# Recognition of a DsrE family protein by a helical minibinder

The starting design was a 70-residue minibinder that laid two helices against a largely helical surface of its target, a DsrE family protein from Halomonas.

Target sequence: MVDDVSRLITLSRAPYDSNTLREGLDVALVAAAFGEPVTLLFQGQGVLALVKDQAAGAPGQKAVHPILAMLEMYDIDELLVAEESLLRLGLAAEQLIPAAQVISNAELAALYRGGRDILHF

Starting binder sequence: QEHFYNLSPSTLRRIYRRARSFISSFYDFVDDLLDEDDDDDDDEENREELMELPEEFKEFLRSILEDILQ

The two are predicted to dock like this:
């Protein structure tokens, strides 16, 4: 039996990079608004979007907070973070918002093999 | 029975591109609702307004999809 699989949207650009991260989040909201289950995978510099309250007050941080609230409104609760990306940036899981779910390399590989439609940003 | 998937990646991008300015304004509206600098009673009212936003957003996106499929 094949369960319905969520659409996988990968987000690899920093939140202050032009509009690439926001475009991926916008597409996720559109898909969710039409009732499609959506999984978000943050990797590379994209994991910076999920870091708690950045003390530097960077302009990009404010632009991300409304997006996160909208994700909650549409029940997008699978916000996955690649463990290797955290390690490369010197970040600990405790620095991420509580909704973030850190996944191992093995889990990441299983996610990619799951037959999902994947949109990379 | 399994669901029929109606929206291709290209259709999703077409909807997003046509909705881009509205989505940007929608984020600004949500940001204003979350950024409260008055007393605490406004927080409850803002939460109620946030709960109404998903249906307005869906209706707008449906109208764009109907235009695209025409």
């Amino acid at each position: 039996m094949v369960d319905d699989v969520s659409r996988l949207i990968t987000l690899s650009r920093a939140p202050y990079d032009s509009n690439t991260l926001r475009e991926g989040l916008d597409v996720a909201l559109v898909a969710a608004a039409f009732g499609e289950p959506v999984t978000l995978l943050f990797q590379g510099q994209g994991v910076l979007a999920l870091v708690k309250d950045q003390a530097a007050g960077a302009p990009g941080q404010k632009a991300v907070h409304p997006i996160l609230a909208m994700l909650e409104m549409y029940d997008i609760d699978e916000l996955l973070v690649a463990e290797e990306s955290l390690l490369r940036l010197g970040l600990a899981a405790e620095q991420l918002i509580p909704a973030a779910q850190v996944i191992s390399n093995a889990e990441l590989a299983a996610l990619y093999r799951g037959g999902r439609d994947i949109l990379h940003f | 029975q399994e669901h029929f998937y109606n929206l291709s990646p290209s259709t999703l991008r077409r909807i997003y591109r046509r909705a881009r300015s509205f989505i940007s304004s929608f984020y600004d509206f949500v940001d204003d609702l979350l950024d409260e600098d008055d007393d605490d009673d406004d927080d409850e009212e803002n939460r109620e307004e946030l709960m109404e936003l998903p249906e307005e957003f869906k209706e707008f996106l449906r109208s764009i999809l109907e235009d695209i499929l025409q």

The binder's first helix ran from the target's strand residues Leu119 and Phe121, past Val27 and Asp26, to Pro66 and Met70. Its second helix covered target Ala33, Phe34, Met73 and Tyr74. In the opening loop, binder Leu7 rested on target Phe34 and formed a backbone hydrogen bond with target Arg7.

All structures and outcomes here were computed, not measured at the bench. Each variant was made from the incumbent, the best binder so far, and compared with it.

## Variant 1

Mutating leucine 7 to glutamine and tyrosine 27 to tryptophan lowered predicted affinity. No reliable pose emerged. Leu7 had covered target Phe34, and binder Tyr27 had hydrogen-bonded to target Asp26, so either added polarity in the loop or added bulk on the helix could have been responsible.

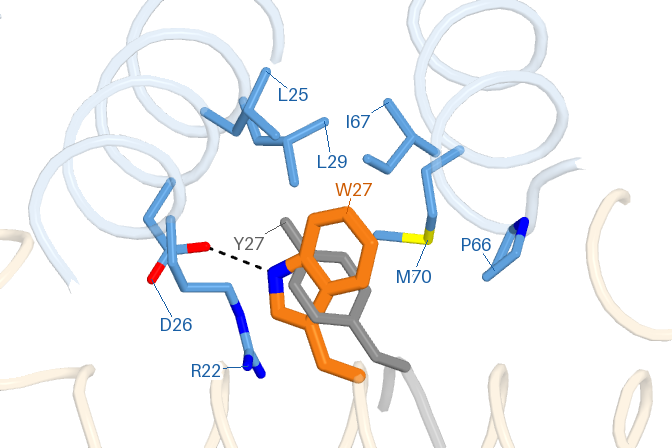
Tyrosine 27 to tryptophan near target Arg22, Asp26 and Met70, with the old side chain gray, the new one orange and target residues blue. Here and below, any dashes link polar atoms that lie close in one sampled model; the description keeps to bonds found in a majority of the models.

## Variant 2

With phenylalanine 57 to threonine and leucine 65 to tryptophan, the design underperformed in silico and could not be placed with confidence. Threonine may have been too small to replace a ring lying against target Leu29, Ala33 and Tyr74, or tryptophan too large for the leucine's place beside target Phe34.

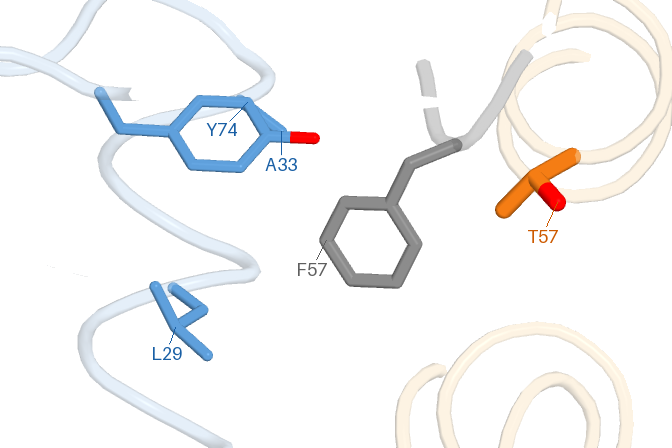
Phenylalanine 57 to threonine, overlaid on the earlier pose beside target Leu29, Ala33 and Tyr74.

## Variant 3

Tyrosine 27 to tryptophan, now with aspartate 31 to proline, left predicted affinity about unchanged. Tryptophan kept the hydrogen bond to target Asp26, and proline still met target Pro66. This tolerance suggested that glutamine at binder position 7 had been the greater liability in the first variant.

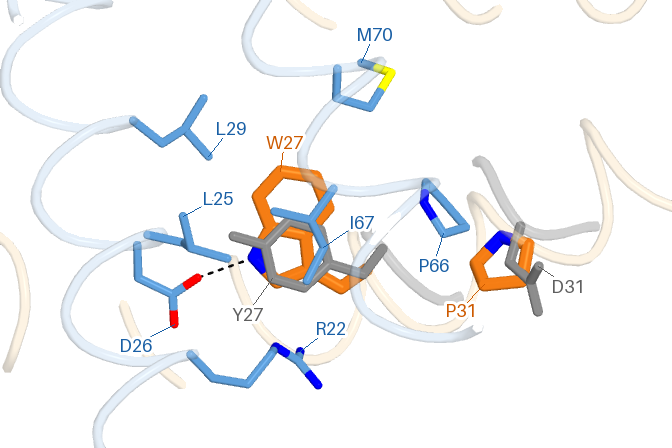
Tyrosine 27 to tryptophan and aspartate 31 to proline, with target Asp26, Pro66 and Met70.

## Variant 4

Arginine 13 to glutamine and leucine 34 to valine scored about level with the incumbent. The arginine had leaned on target Phe121, which glutamine only grazed, so that contact appeared dispensable. Valine, like the leucine before it, hardly reached target Pro66 and Ala69.

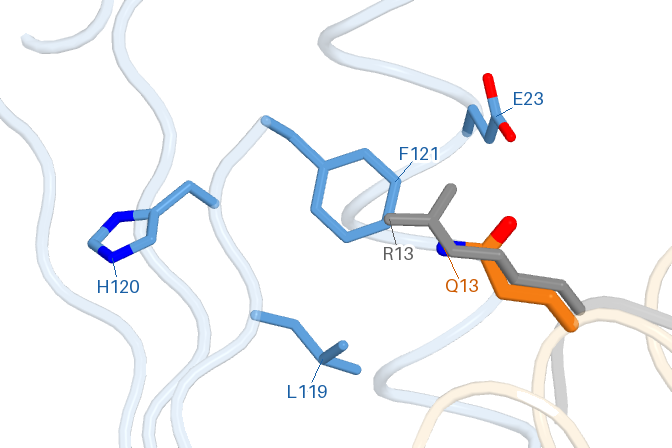
Arginine 13 to glutamine near target Glu23, Leu119 and Phe121.

## Variant 5

The pairing of isoleucine 15 to asparagine with leucine 61 to alanine was inferior by the score, and its pose was uncertain. Both original side chains had converged on target Val30 and Phe34, one from each helix. Making one polar while shortening the other probably left this hydrophobic patch poorly covered.

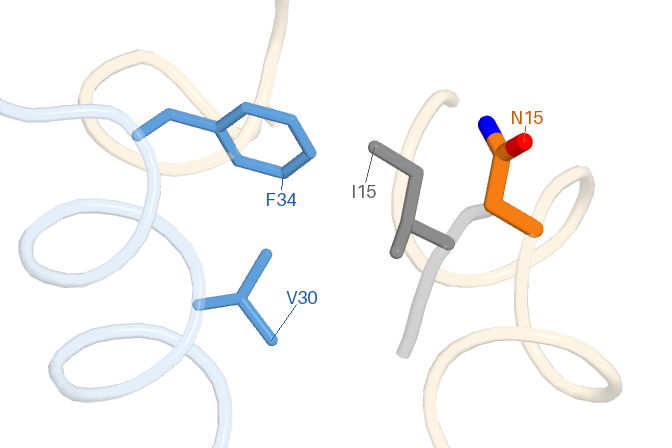
Isoleucine 15 to asparagine, superimposed on the earlier pose with target Val30 and Phe34.

## Variant 6

Tyrosine 5 to isoleucine and leucine 61 to threonine made little difference in silico. Threonine lost target Val30 but retained Phe34, suggesting that a smaller side chain could serve here. In the binder's loop, Ile5 brushed target Glu36, while binder Phe4 gained contact with target Gly35.

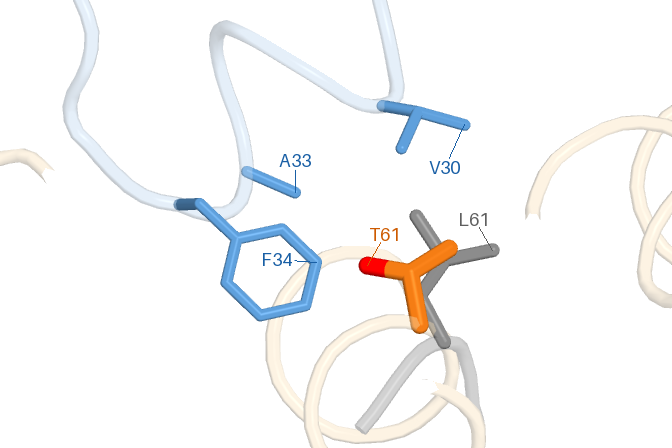
Leucine 61 to threonine beside target Val30, Ala33 and Phe34.

## Variant 7

After phenylalanine 26 to leucine and lysine 58 to glutamate, predicted affinity was far higher, and this variant became the incumbent. Leucine preserved the contact with target Met70. Glutamate lay against target Ala33 and Tyr74, as lysine had, but added a hydrogen bond to the tyrosine. Binder Leu34 also settled against target His65.

A carboxylate is a good acceptor for a phenolic hydroxyl, which made the new bond a plausible source of the gain, although the leucine's share could not be separated.

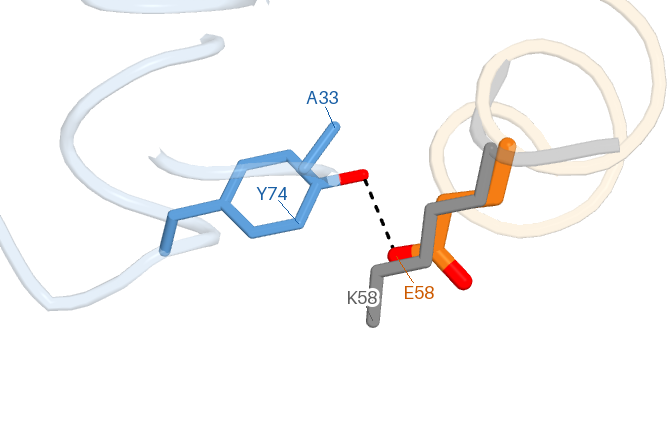
Lysine 58 to glutamate with target Ala33 and Tyr74.

## Variant 8

Leucine 50 to phenylalanine and leucine 53 to isoleucine roughly tied with the new incumbent by the score. The positions kept their respective target partners, Met73 and Met70. Methionine is flexible and may have accommodated either set of hydrophobic shapes.

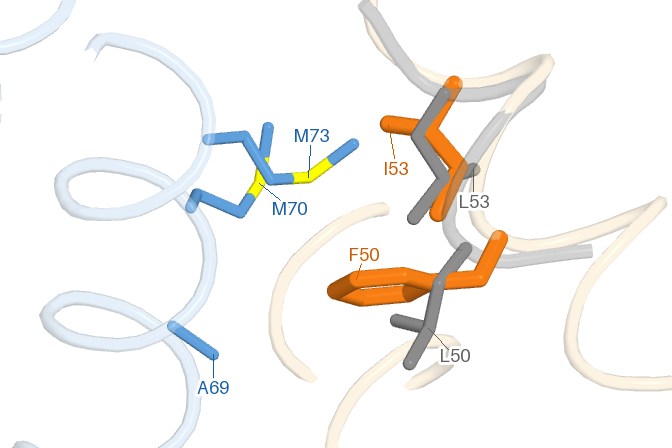
Leucine 50 to phenylalanine and leucine 53 to isoleucine near target Met70 and Met73.

## Variant 9

The variant carrying serine 24 to tryptophan and aspartate 31 to valine underperformed in silico. Serine had only skimmed target Arg22, whereas binder Trp24 and Tyr16 now both hydrogen-bonded to target Asp26. Valine stayed on target Pro66, but packing was lost at target His65 and Met73. Those losses may have outweighed the new bonds.

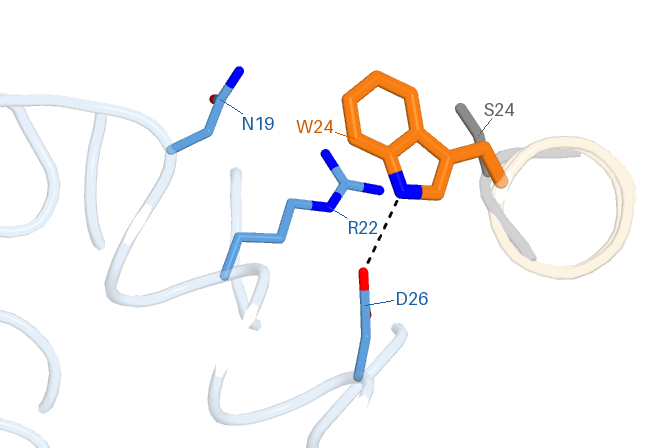
Serine 24 to tryptophan beside target Asn19, Arg22 and Asp26.

## Variant 10

Proline 9 to aspartate with aspartate 31 to isoleucine gave lower predicted affinity. Both positions kept their target partners, Leu119 and Pro66. Binder Leu53 gained target Met73, but binder Tyr27, Val30 and Leu34 lost contacts around target His65 and Pro66. Either a charge beside leucine or a branched side chain disturbing the helix could have contributed.

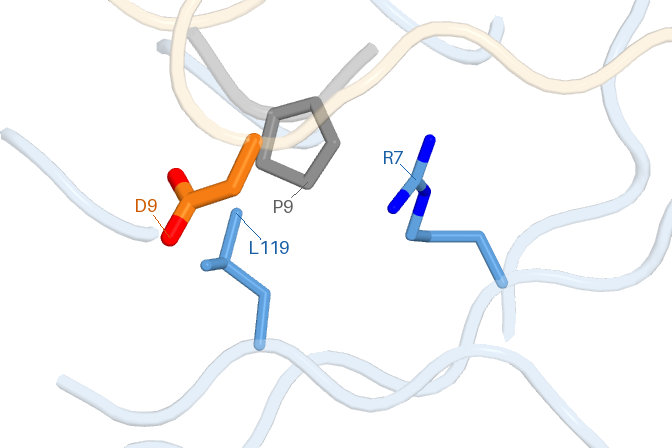
Proline 9 to aspartate near target Arg7 and Leu119.

## Variant 11

Proline 54 to methionine and leucine 61 to valine outperformed the incumbent in silico, and both were carried forward. Methionine retained target Met73 and Tyr74 and also reached Met70, while valine kept target Phe34. Binder Phe57 gained target Val30, although binder Tyr27 lost target Leu29. The long, pliable methionine plausibly filled its hydrophobic site better, but neither mutation was tested alone.

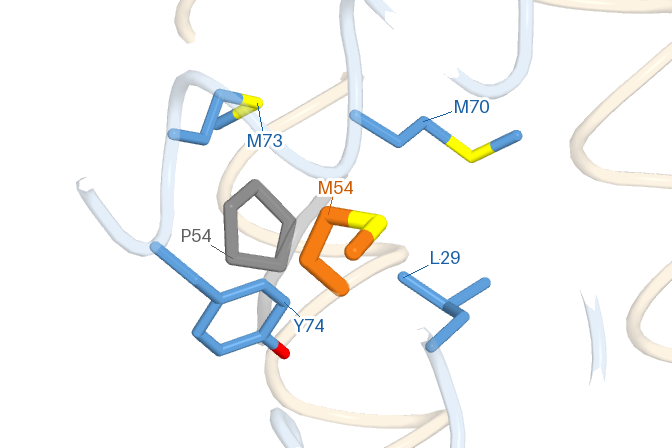
Proline 54 to methionine among target Leu29, Met70, Met73 and Tyr74.

## Variant 12

Glutamate 58 to aspartate combined with arginine 62 to glutamine was inferior by the score. Aspartate still hydrogen-bonded to target Tyr74 but, being one methylene shorter, no longer nestled against that ring or target Ala33. Glutamine largely gave up the arginine's contact with target Phe34. The hydrogen bond alone therefore seemed insufficient without the surrounding packing.

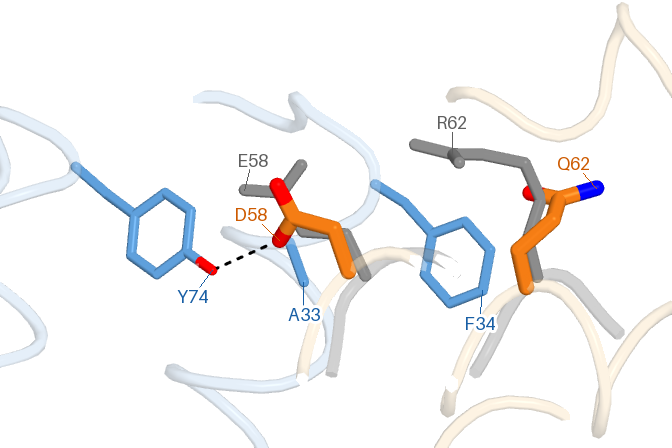
Glutamate 58 to aspartate and arginine 62 to glutamine, with target Ala33, Phe34 and Tyr74.

## Variant 13

With histidine 3 to serine and leucine 34 to methionine, predicted affinity hardly moved. Binder position 3 had no lasting contact in either form. Methionine kept target His65 and added Pro66, without evident benefit.

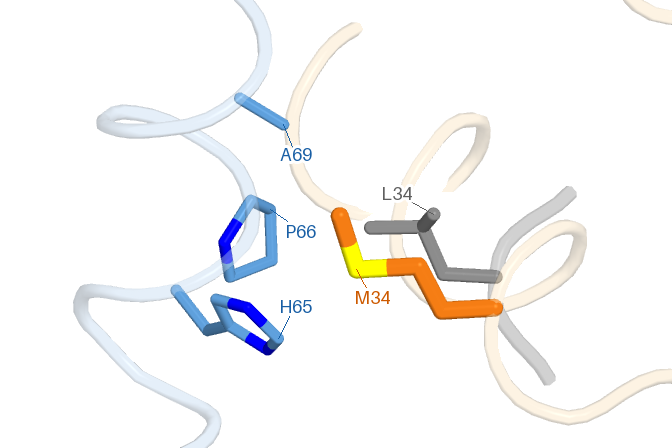
Leucine 34 to methionine near target His65, Pro66 and Ala69.

## Variant 14

Valine 30 to isoleucine and glutamate 58 to proline underperformed by a wide margin in silico. Isoleucine retained target Pro66 and Met70. Proline lost both the packing and the hydrogen bond with target Tyr74, and could also have distorted the helix, making it the likelier cause. New contacts to that tyrosine from binder Phe57 and the backbone of binder Met54 did not compensate.

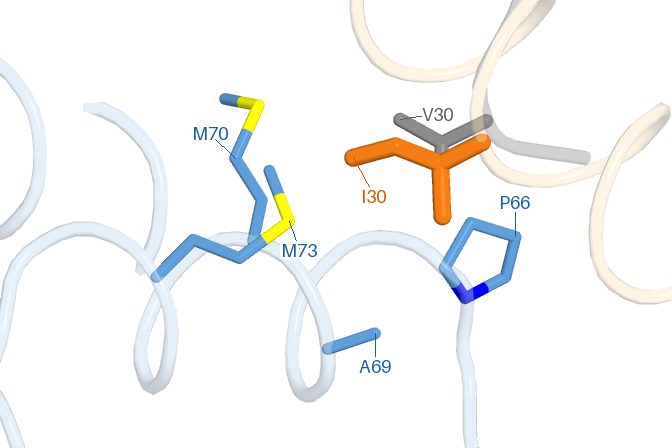
Valine 30 to isoleucine beside target Pro66, Met70 and Met73.

## Variant 15

The combination of glutamine 1 to serine and tyrosine 16 to threonine was superior by the score and became the incumbent. Threonine kept target Asp26 and Val27 while exchanging Glu23 for Val30, so its compact, methyl-bearing side chain may have fitted this helix face more closely. Binder Ser24 also gained a hydrogen bond to target Arg22. Position 1 made no stable contact, though an indirect effect remained possible.

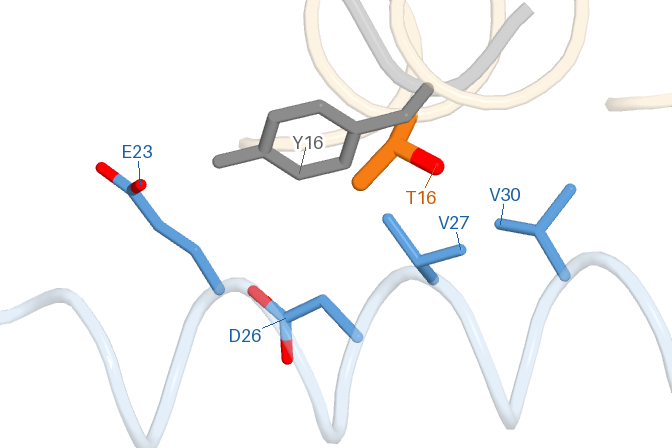
Tyrosine 16 to threonine with target Glu23, Asp26, Val27 and Val30.

## Variant 16

Tyrosine 5 to arginine and leucine 34 to valine performed much like the incumbent in silico. The tyrosine had by now come to rest on target Phe34, whereas arginine merely brushed target Glu36. Valine loosened the contact with target His65. Both original contacts appeared to be peripheral.

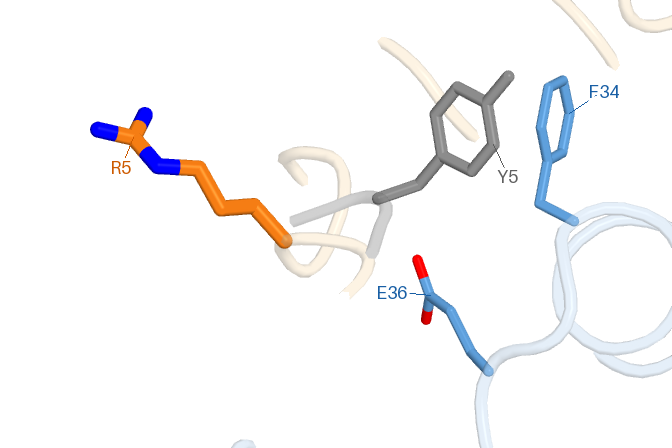
Tyrosine 5 to arginine near target Phe34 and Glu36.

## Variant 17

Leucine 12 to phenylalanine with valine 61 to aspartate made predicted affinity far lower, leaving no dependable pose. The leucine had sat among target Arg7, Val27 and Ala31, where a ring may not have fitted. Aspartate put a charge where valine had met target Phe34, and burying it would probably be costly.

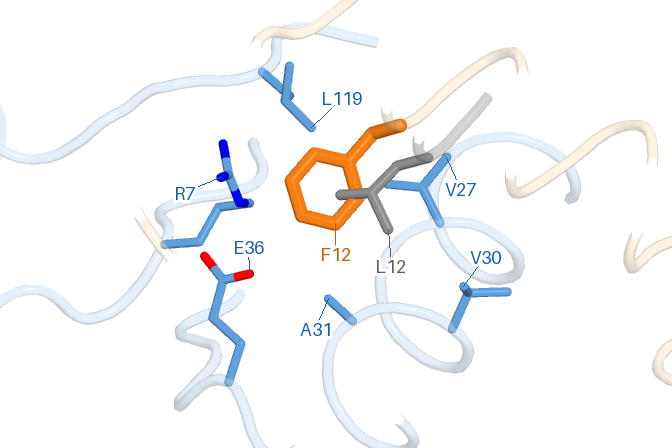
Leucine 12 to phenylalanine among target Arg7, Val27, Val30 and Ala31.

## Variant 18

Aspartate 39 to glycine and methionine 51 to arginine left the score essentially as it was. Loop position 39 stayed out of the interface. Arginine maintained the contact with target Met73, presumably through its aliphatic stem, and binder Tyr27 gained a hydrogen bond to target Arg22 to no clear advantage.

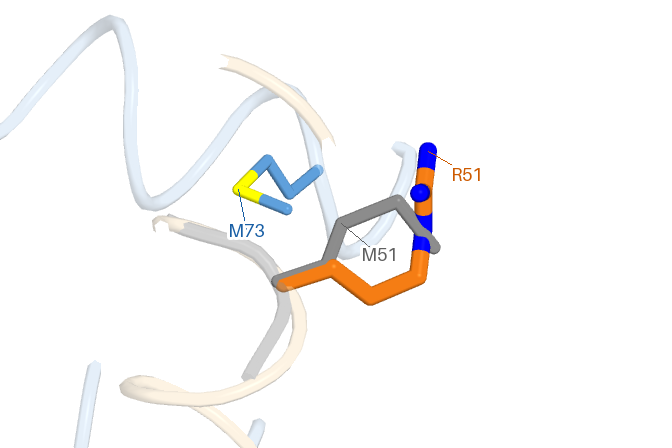
Methionine 51 to arginine beside target Met73.

## Variant 19

Following tyrosine 27 to glycine and leucine 50 to isoleucine, predicted affinity remained about the same. Yet glycine surrendered nearly all the ring's packing against target Arg22, Pro66, Ile67 and Met70, isoleucine left target Met73, and binder Ser24 lost its hydrogen bond. The contacts did not explain this tolerance.

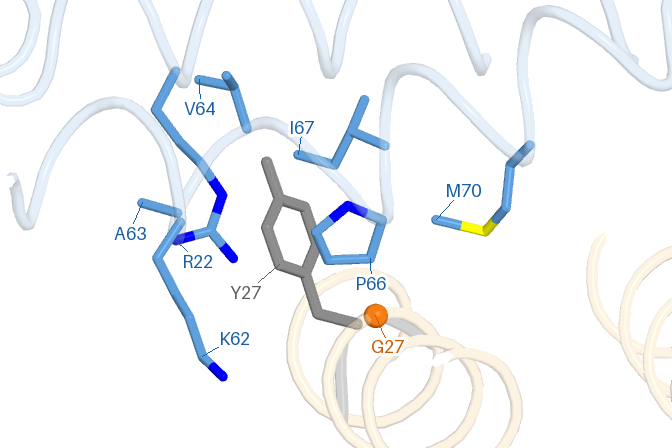
Tyrosine 27 to glycine near target Arg22, Pro66, Ile67 and Met70.

## The final design and the target's preferences

Variant 15 was the best design overall, with a confidently modelled interface and far higher predicted affinity than the start. It carried the new residues Ser1, Thr16, Leu26, Met54, Glu58 and Val61.

Final binder sequence: SEHFYNLSPSTLRRITRRARSFISSLYDFVDDLLDEDDDDDDDEENREELMELMEEFEEFVRSILEDILQ

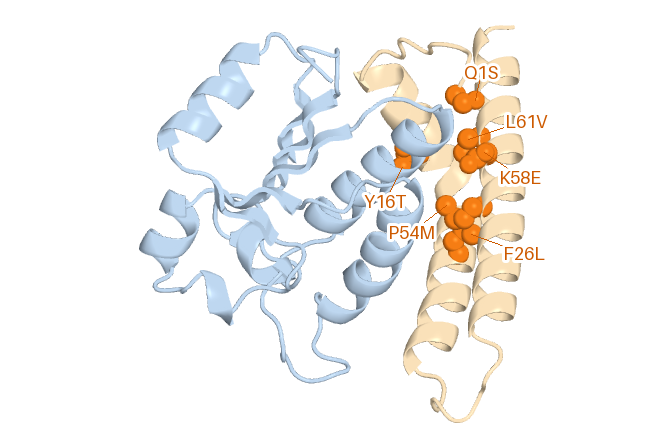
The final complex, with the target pale blue, the binder pale orange and side chains that differ from the start as orange spheres.

The predictions favored hydrophobic cover for the target helix from Val27 to Phe34, supplied by binder Leu7, Leu12, Ile15, Phe57 and Leu65, with a modest, uncharged side chain at position 61. Around target Met70 and Tyr74, they favored a binder with leucine at 26, flexible methionine at 54 and glutamate at 58, long enough both to pack and to hydrogen-bond. Compact threonine suited binder position 16, while positions 5, 13, 27, 34, 50 and 51 tolerated substitution.

Because mutations came in pairs, individual preferences remained inferences. Within that limit, the predictions argued against polar replacements at binder positions 7, 15 and 57, negative charge at 9 or 61, large rings at 12, 24 or 65, and aspartate or proline at 58.